# An Antibody Fv on the Helical Face of a HigA Antidote Protein

The surface covered by this antibody Fv was a mostly helical patch, rich in charged side chains, on a HigA-family addiction module antidote protein from Verrucomicrobiae. All structures and binding effects described here were computed, not measured.

Target (possibly a single domain): MNLKTNPAAGLIHDELEARGIAASRAAEGMHIPRSRLSDIFGGRKGVSVDTALRIERYLGISASLLMRLQADFDLSKATREKGAELKRTIKPLTV

Starting Fv: VH: EVQLQQSGAEIVRSGASVKLSCAASGFTSNRLYIHWVKQRPEQGLEWIGWIYTFNGRTAYAPKFQGKATMTADTSSNTAYLQLSRLTSEDTAVYFCNGRMIIGGGGLISYWGQGTTLTVSS VL: DVLMTQTPLSLPVSLGDQASISCRSSQSLLDDEGNTFLEWYLQKPGQSPKLLIYKVSNRYSGVPDRFSGSGSGTDFTLKISRVEAEDLGVYYCFQTYDGTFTFGGGTKLEIK

The two are predicted to dock like this:
């Protein structure tokens, strides 16, 4: 999968929108800086485990689902950035 | 082929309680918000509240606090609206509306057929 | 609470006319990301409400392009460029801002 944008960020944004909750109000309710949500939505930060747990408490979105989506994004990005070098330098183990 | 199937018409005596149902099918996920909406005869629409079928969280309009209780059964994807201490003011059609945000800011919005509640004295 | 005021209460038209329905909110529906949380619904006689427009101006799937929404802040308009018989019914605006949800009082679109 070639993920150009973070699906965890998209899910959080969409769930806030479904409830009509402004990002600033959500950040206040989760006791996180307002900049953290804006950075997540803007692609500057990923969703950490701590943030995923706070979102689960506040919105009821599974923290496990958020972390799986974040991991999919991280793997997609890392494969694009490091994939060729890793293939060149690490040889598959022959059993 | 999203469907919201509501329970049948009810005639209930004043002072009693009633529980209405809204069964959702055909949605692609369990992240569905069910909104309940009241419409008295020849009158407008009133928002009662929503329930998130994923985890049972709710929000209520202030007017319906203490009157309405929403619950959900996640295994059957069915939402329930319980109305207590019924009066003639509760005689209305009750709609459920399933709402889901999809990627790119899109919206899925689908309505049940409505349930007519008549409160007799 | 956000109050939603619709005008007119009744709008008599002839088929083929333009129609314009106004909705005013008691506070801004604009969030800090630039989204405005205003929807339009049509309820035909004996039917459930149906979504026409979301986020002020986005037509819902299957809604004809003769329906258009506009406005900003607190003032919103639904326009129908050429009214057809299937457009008759009661139109509601609906706000979904900041964890609150409120319908306007409705505007009945009916034949003169």
């Amino acid at each position: 999968m070639n993920l150009k944008t973070n699906p965890a960020a998209g899910l959080i944004h969409d769930e806030l929108e479904a409830r009509g909750i402004a990002a600033s109000r959500a950040a206040e309710g989760m006791h996180i800086p307002r900049s953290r949500l804006s950075d997540i939505f803007g692609g500057r930060k990923g969703v950490s485990v701590d943030t995923a747990l706070r979102i689960e408490r506040y919105l009821g979105i599974s923290a496990s689902l958020l972390m799986r989506l974040q991991a999919d994004f991280d793997l997609s990005k890392a494969t694009r950035e490091k994939g060729a070098e890793l293939k060149r330098t690490i040889k598959p183990l022959t059993v | 082929e999203v469907q919201l199937q509501q329970s049948g018409a009810e005639i209930v005596r004043s002072g009693a309680s009633v529980k209405l149902s809204c069964a959702a099918s055909g949605f692609t996920s369990n992240r569905l918000y069910i909104h309940w909406v009241k419409q008295r005869p020849e009158q407008g629409l009133e928002w009662i509240g929503w329930i998130y079928t994923f985890n049972g969280r709710t929000a209520y309009a202030p007017k319906f606090q203490g009157k309405a209780t929403m619950t959900a059964d996640t295994s059957s994807n069915t939402a329930y609206l319980q109305l207590s201490r019924l009066t003639s003011e509760d005689t209305a059609v009750y709609f459920c509306n399933g709402r889901m945000i999809i990627g790119g800011g899109g919206l899925i919005s689908y309505w049940g057929q409505g349930t007519t509640l008549t409160v007799s004295s | 609470d956000v109050l939603m005021t619709q005008t007119p209460l009744s709008l008599p038209v002839s088929l083929g006319d333009q129609a314009s329905i106004s909705c005013r909110s008691s506070q801004s529906l604009l969030d800090d990301e630039g989204n405005t949380f205003l929807e339009w619904y049509l309820q035909k006689p004996g039917q459930s409400p149906k979504l026409l427009i979301y986020k002020v101006s986005n037509r819902y799937s299957g809604v004809p392009d003769r329906f258009s929404g506009s406005g900003s802040g607190t003032d919103f308009t639904l326009k129908i460029s050429r009214v057809e018989a299937e457009d008759l019914g009661v139109y509601y605006c609906f706000q979904t801002y900041d964890g609150t949800f409120t319908f306007g009082g409705g505007t009945k679109l009916e034949i003169k």

Residues are numbered sequentially along each chain. Each variant was built on and compared with the parent sequence, the best design up to that point.

## Variant 1

The predicted binding verdict on heavy-chain Gly105Leu with light-chain Gly99Thr was unfavorable. Light-chain Gly99 had formed a backbone hydrogen bond with target Gly20, while heavy-chain Gly105 only grazed target Glu17. The variant could not be placed reliably, leaving the cause open.

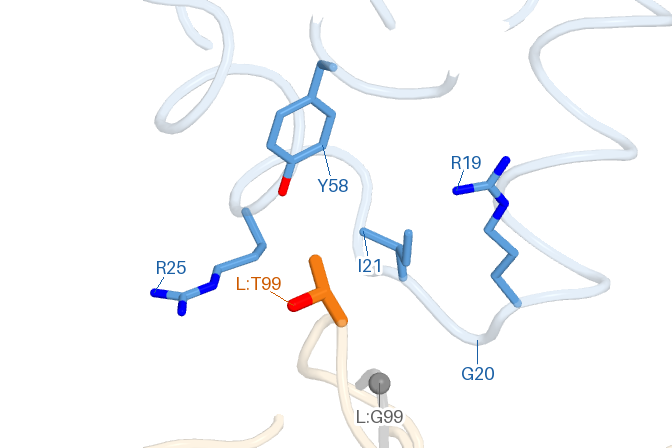
Light-chain Gly99Thr near target Arg19, Gly20 and Arg25, with the old side chain gray, the new orange and target residues blue. Here and below, any dashes link polar atoms that lie close in one sampled model; the discussion ignores those that don't recur across predictions.

## Variant 2

With heavy-chain Arg31Ala included, the binder was predicted to fall far below the parent sequence. The arginine had packed against target Leu11 and formed a salt bridge with Glu15. Alanine has neither the reach nor the charge, which probably explains why no dependable complex emerged.

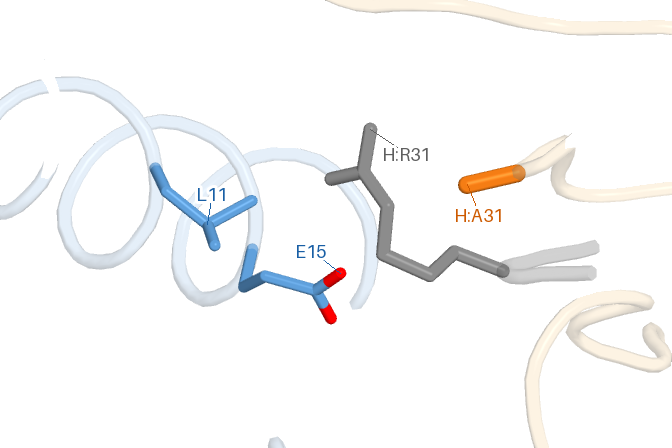
Heavy-chain Arg31Ala near target Leu11 and Glu15.

## Variant 3

Incorporating light-chain Phe101Glu sharply reduced predicted affinity. The ring had rested against target Arg19. Glutamate can pair with arginine, but the binding mode became uncertain, suggesting that this site needed a broad nonpolar face more than an opposite charge.

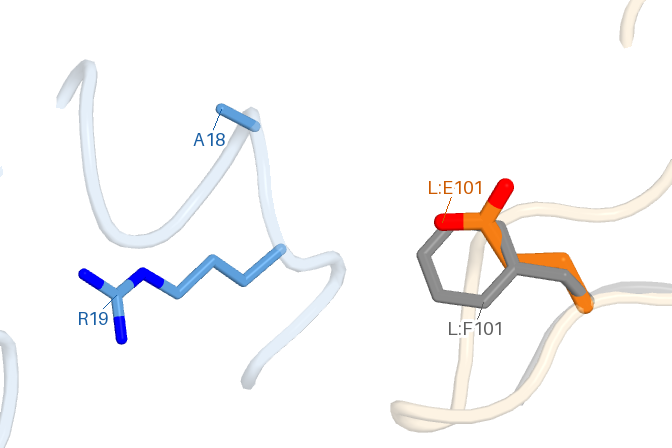
Light-chain Phe101Glu, overlaid on the earlier pose, near target Ala18 and Arg19.

## Variant 4

Predicted binding by the heavy-chain Gly104Tyr variant far surpassed that of the parent sequence. Glycine had made no lasting contact. Tyrosine packed against target Gly10 and His13 and hydrogen-bonded to the Phe41 backbone, while the backbones of heavy-chain residues 103 to 105 gained hydrogen bonds to target Asp14. The ring apparently anchored a flexible CDR-H3 loop, and this variant became the parent sequence.

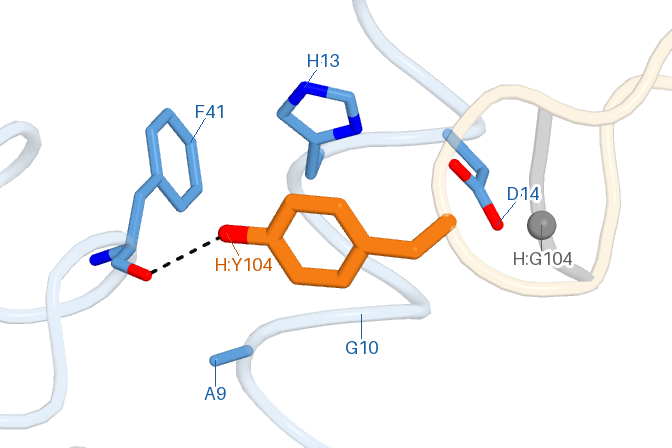
Heavy-chain Gly104Tyr among target Gly10, His13, Asp14 and Phe41.

## Variant 5

Modelled binding with heavy-chain Ile101Glu worsened greatly. Isoleucine had lain against target Asp14, Glu17 and Ala18. A carboxylate between two acidic residues was probably repelled, and no convincing arrangement was found.

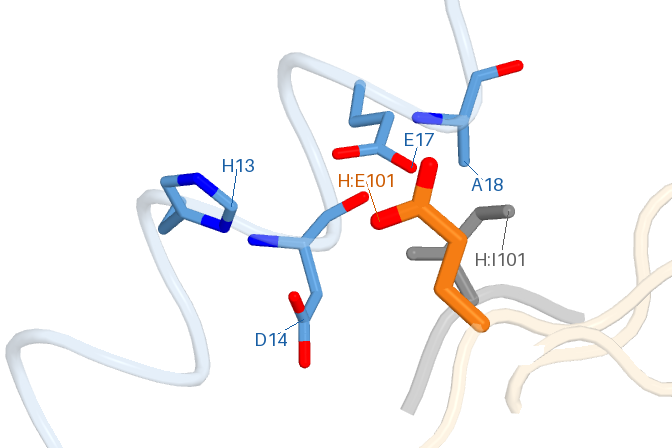
Heavy-chain Ile101Glu, overlaid on the earlier pose, near target Asp14, Glu17 and Ala18.

## Variant 6

For heavy-chain Ile101Val with light-chain Phe37Tyr, the computed verdict was weaker binding. Valine kept the isoleucine's packing partners, and tyrosine still lay against target Glu17. Heavy-chain Tyr104 lost its hydrogen bond to target Phe41, but contacts were gained elsewhere, so the decline had no clear explanation.

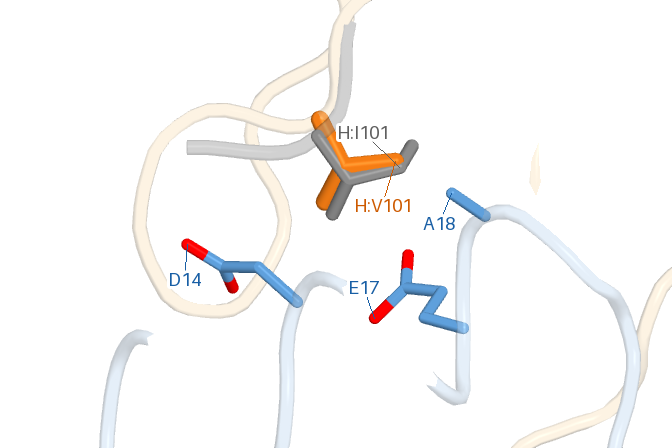
Heavy-chain Ile101Val against target Asp14, Glu17 and Ala18.

## Variant 7

A binder carrying heavy-chain Arg31His/Trp50Glu and light-chain Phe37Thr/Gly99Gln was expected to underperform the parent sequence badly. The first three mutations replaced large side chains that had packed against target Leu11, Arg19 and Glu17, respectively. Lost packing was a plausible cause, though the complex was too uncertain to tell.

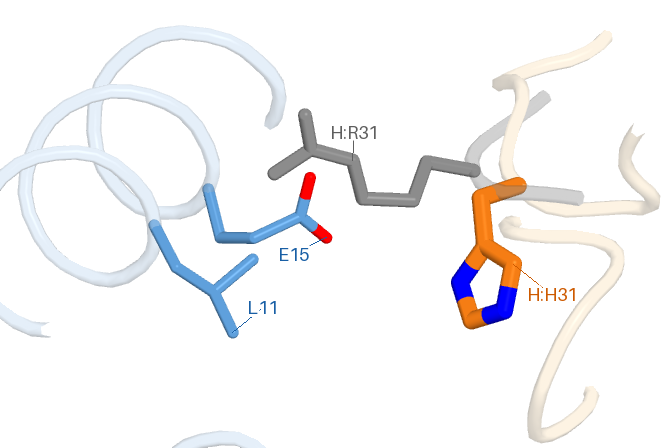
Heavy-chain Arg31His, overlaid on the earlier pose, near target Leu11 and Glu15.

## Variant 8

Introducing heavy-chain Arg57Met/Ile101Leu/Tyr104Gly/Ser109Asp cut predicted affinity steeply. Methionine removed a positive charge near target Arg19 but lost a hydrogen bond to the Tyr58 backbone. Leucine preserved the existing packing, and aspartate made no steady contact. The likeliest cause was the return to glycine, since the tyrosine's contacts and the loop's hydrogen bonds to target Asp14 all disappeared.

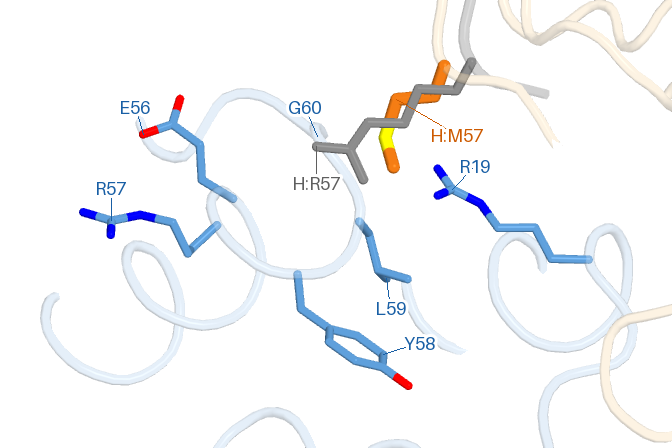
Heavy-chain Arg57Met near target Arg19, Tyr58 and Leu59.

## Variant 9

Computed binding by the variant with heavy-chain Tyr52Leu/Arg57Gln/Ile101Val and light-chain Gly99Leu exceeded that of the parent sequence. Glutamine turned a like-charge encounter with target Arg19 into a hydrogen bond. Light-chain Leu99 kept the backbone bond to target Gly20 and added packing against Arg25. These gains may have outweighed the loss of heavy-chain Tyr52's hydrogen bond to target Glu15, while valine packed as isoleucine had. All four mutations were carried forward, their separate contributions unknown.

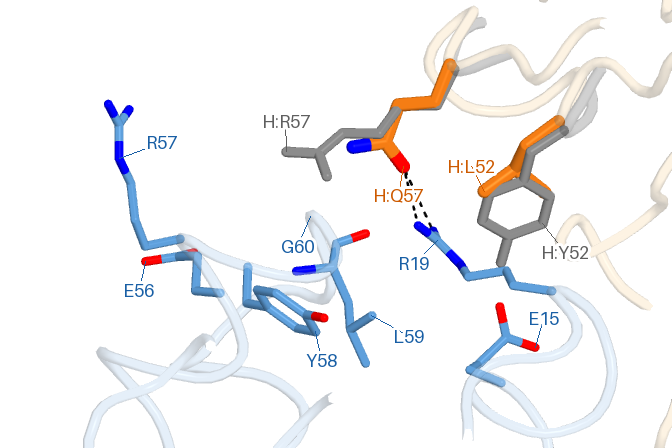
Heavy-chain Arg57Gln/Tyr52Leu near target Glu15, Arg19 and Leu59.

## Variant 10

Predicted binding with heavy-chain Val101Gly and light-chain Leu99Ile deteriorated markedly, and no trustworthy pose remained. Glycine removed the side chain covering target Asp14, Glu17 and Ala18. Isoleucine, branched next to the backbone like the threonine of variant 1, may also have disturbed the hydrogen bond to target Gly20.

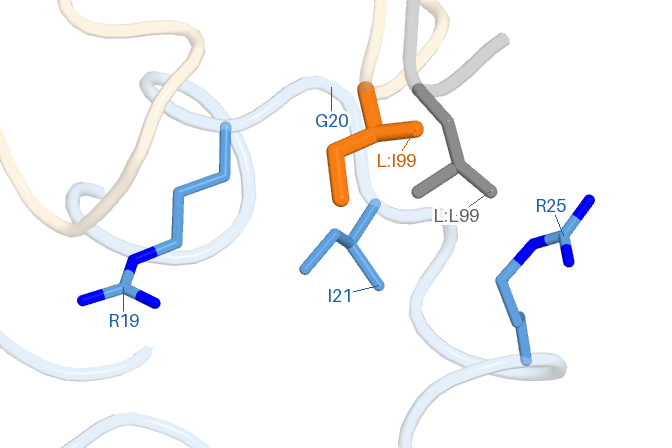
Light-chain Leu99Ile, overlaid on the earlier pose, near target Gly20 and Arg25.

## Variant 11

The modelled verdict on heavy-chain Tyr33Trp with light-chain Asp32Leu/Asn35Gly/Thr96Leu was much poorer binding. The tyrosine had hydrogen-bonded to target Glu15 and Arg19, and the aspartate to Ser24; the other two positions were marginal. A bulkier ring or lost polar contacts could have been responsible, but the geometry was unresolved.

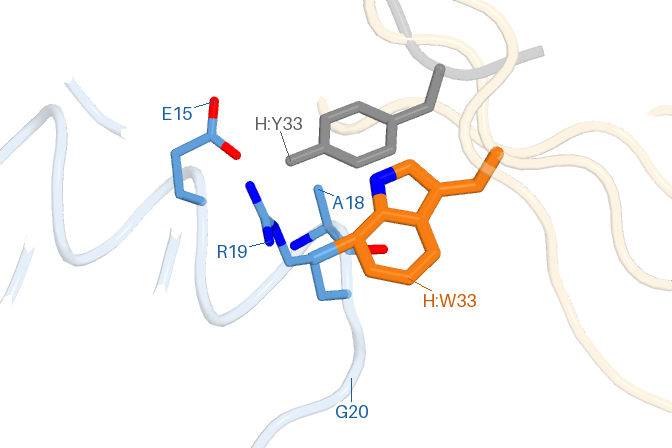
Heavy-chain Tyr33Trp near target Glu15, Ala18 and Arg19.

## Variant 12

With heavy-chain Tyr104Gly/Gly105Thr and light-chain Tyr97Leu/Asp98Glu present, the binder was expected to lag far behind the parent sequence. Heavy-chain position 104 lost its packing against target Gly10, His13 and Phe41, and position 105 its backbone bond to Asp14. Light-chain Leu97 remained peripheral, while Glu98, although still acidic, did not keep the salt bridge to target Arg25. Two anchors thus seemed to weaken together.

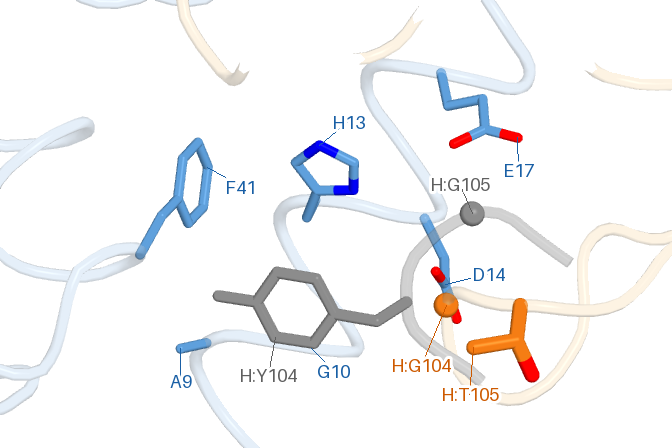
Heavy-chain Tyr104Gly/Gly105Thr near target Gly10, His13, Asp14 and Phe41.

## Variant 13

Incorporating heavy-chain Gln57Ile and light-chain Asp32Ser greatly lowered computed affinity. The original residues had hydrogen-bonded to target Arg19 and Ser24, respectively. Isoleucine's side chain cannot do so, and serine may have been too short, but no reliable structure was available to distinguish these possibilities.

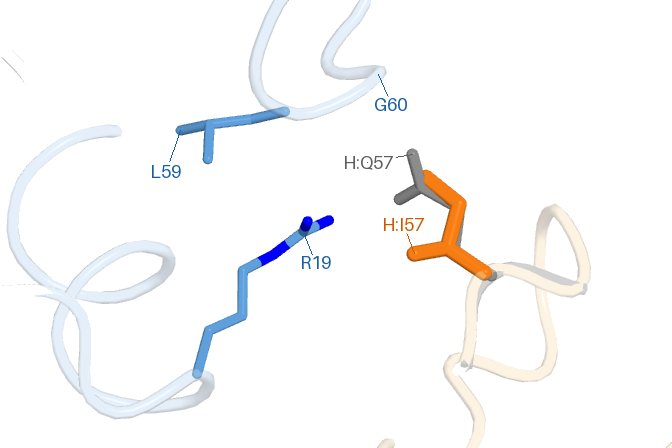
Heavy-chain Gln57Ile, overlaid on the earlier pose, near target Arg19, Leu59 and Gly60.

## Variant 14

Predicted binding by the variant with heavy-chain Tyr33Ile and light-chain Asp32Phe trailed that of the parent sequence by a wide margin. Nonpolar groups replaced the hydrogen-bonding partners of target Glu15, Arg19 and Ser24, and the Fv's placement became doubtful. Light-chain Asp32 had now been replaced in three poor variants, though never alone.

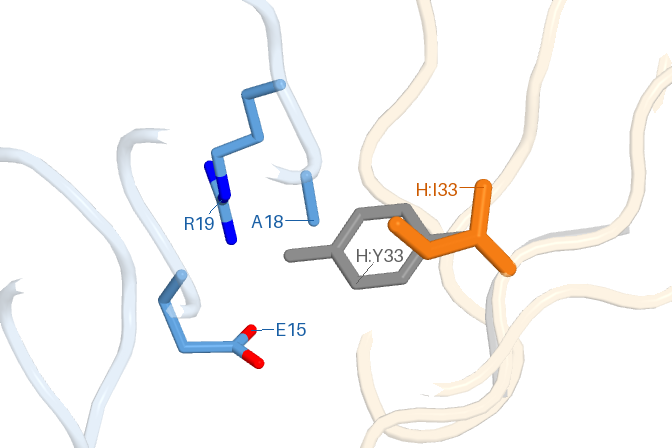
Heavy-chain Tyr33Ile, overlaid on the earlier pose, near target Glu15, Ala18 and Arg19.

## Variant 15

Modelled binding with light-chain Tyr97Phe/Phe101Ile fell sharply, with no well-defined complex. The tyrosine had only brushed target Gly20 and Ala22, whereas the phenylalanine had packed against Arg19 and Gly20. Together with variant 3, this suggested a need for a flat ring at light-chain position 101.

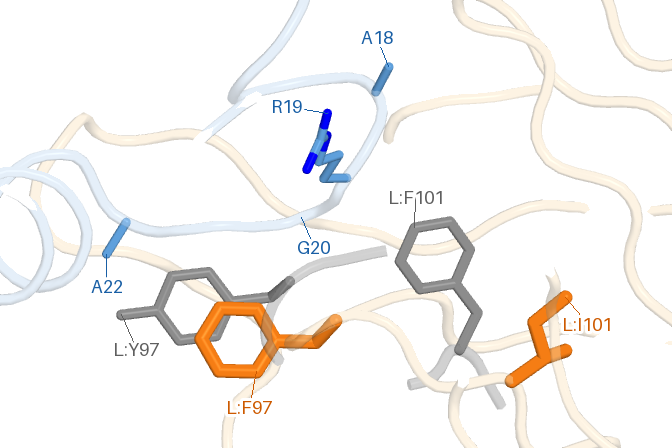
Light-chain Phe101Ile/Tyr97Phe near target Arg19, Gly20 and Ala22.

## Variant 16

The predicted verdict on heavy-chain Thr53Ile/Gly106Lys was stronger binding. Neither position contacted the target steadily before or after, so any effect was presumably indirect. Heavy-chain Arg31 shifted away from target Arg19, regaining Leu11 packing and forming a salt bridge with Asp14, and heavy-chain Trp50 gained a hydrogen bond to the target Arg19 backbone. Both mutations entered the parent sequence.

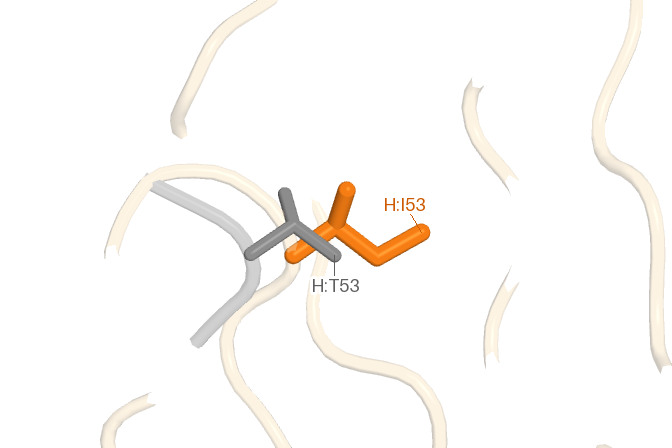
Heavy-chain Thr53Ile, with no target residue close enough to be drawn.

## Variant 17

A binder including heavy-chain Tyr33Leu/Gly105Ser and light-chain Glu33Arg/Phe37Ile was predicted to track the parent sequence closely. Leucine gave up the hydrogen bonds to target Glu15 and Arg19 but kept packing against Ala18 and Arg19. Serine added a hydrogen bond to target Glu17, which isoleucine still covered. Arginine retained target Phe41, traded Ser38 for His13 and Leu16, and bonded to the Ile21 backbone. Gains and losses apparently balanced, and the parent sequence stayed.

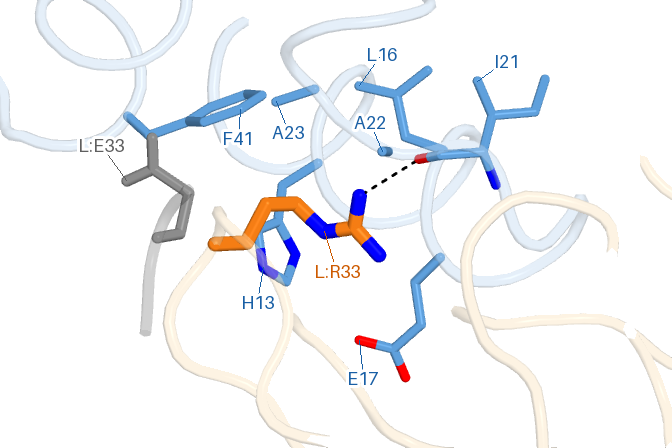
Light-chain Glu33Arg among target His13, Leu16, Ile21 and Phe41.

## Variant 18

Introducing heavy-chain Trp50Asp/Gly103Arg and light-chain Thr96Glu/Phe101Glu severely reduced expected affinity. Two aromatic partners of target Arg19 became acids, and the glycine whose backbone bonded to target Asp14 became bulky. No credible pose resulted; light-chain Phe101Glu had been similarly damaging by itself.

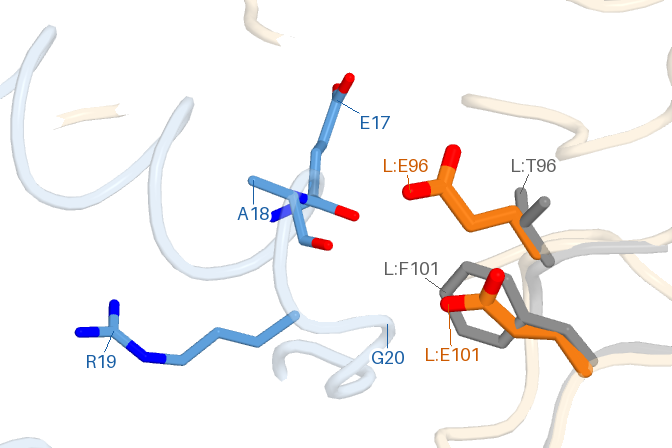
Light-chain Phe101Glu/Thr96Glu, overlaid on the earlier pose, near target Ala18, Arg19 and Gly20.

## What the target wanted from a binder

The best design was variant 16, carrying heavy-chain Tyr52Leu/Thr53Ile/Arg57Gln/Ile101Val/Gly104Tyr/Gly106Lys and light-chain Gly99Leu. Its interface was modelled with confidence, and its predicted binding far exceeded that of the starting Fv.

Final Fv: VH: EVQLQQSGAEIVRSGASVKLSCAASGFTSNRLYIHWVKQRPEQGLEWIGWILIFNGQTAYAPKFQGKATMTADTSSNTAYLQLSRLTSEDTAVYFCNGRMVIGYGKLISYWGQGTTLTVSS VL: DVLMTQTPLSLPVSLGDQASISCRSSQSLLDDEGNTFLEWYLQKPGQSPKLLIYKVSNRYSGVPDRFSGSGSGTDFTLKISRVEAEDLGVYYCFQTYDLTFTFGGGTKLEIK

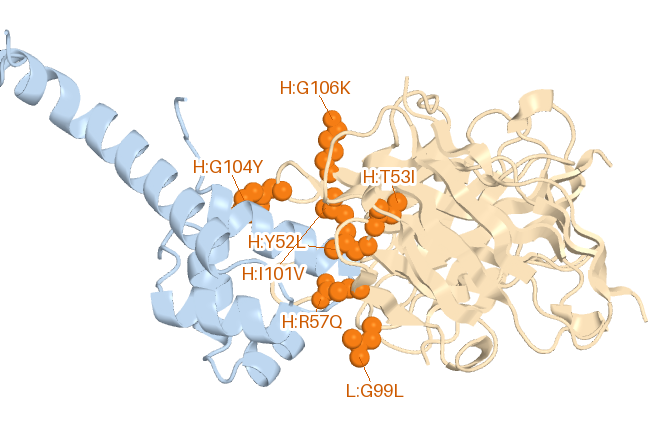
The final complex, with the target pale blue, the binder pale orange and side chains that differ from the start as orange spheres.

Along the target's Gly10 to Ala18 helix, the predictions favored tyrosine at heavy-chain 104, a long basic side chain at heavy-chain 31 and an aliphatic one at heavy-chain 101. Around target Arg19, they favored the aromatic faces of light-chain Phe101 and heavy-chain Trp50, with neutral, polar Gln57 on the heavy chain. Light-chain Asp98 and Leu99 engaged target Gly20 and Arg25, and light-chain Asp32 paired with target Arg34. Evidence for these last five residues came only from combined mutations. Heavy-chain Tyr33 also contributed contacts, although leucine was tolerated there in one combination.

The predictions argued against removing heavy-chain Tyr104, shortening heavy-chain Arg31, placing an acid between target Asp14 and Glu17, or exchanging the rings around target Arg19 for carboxylates.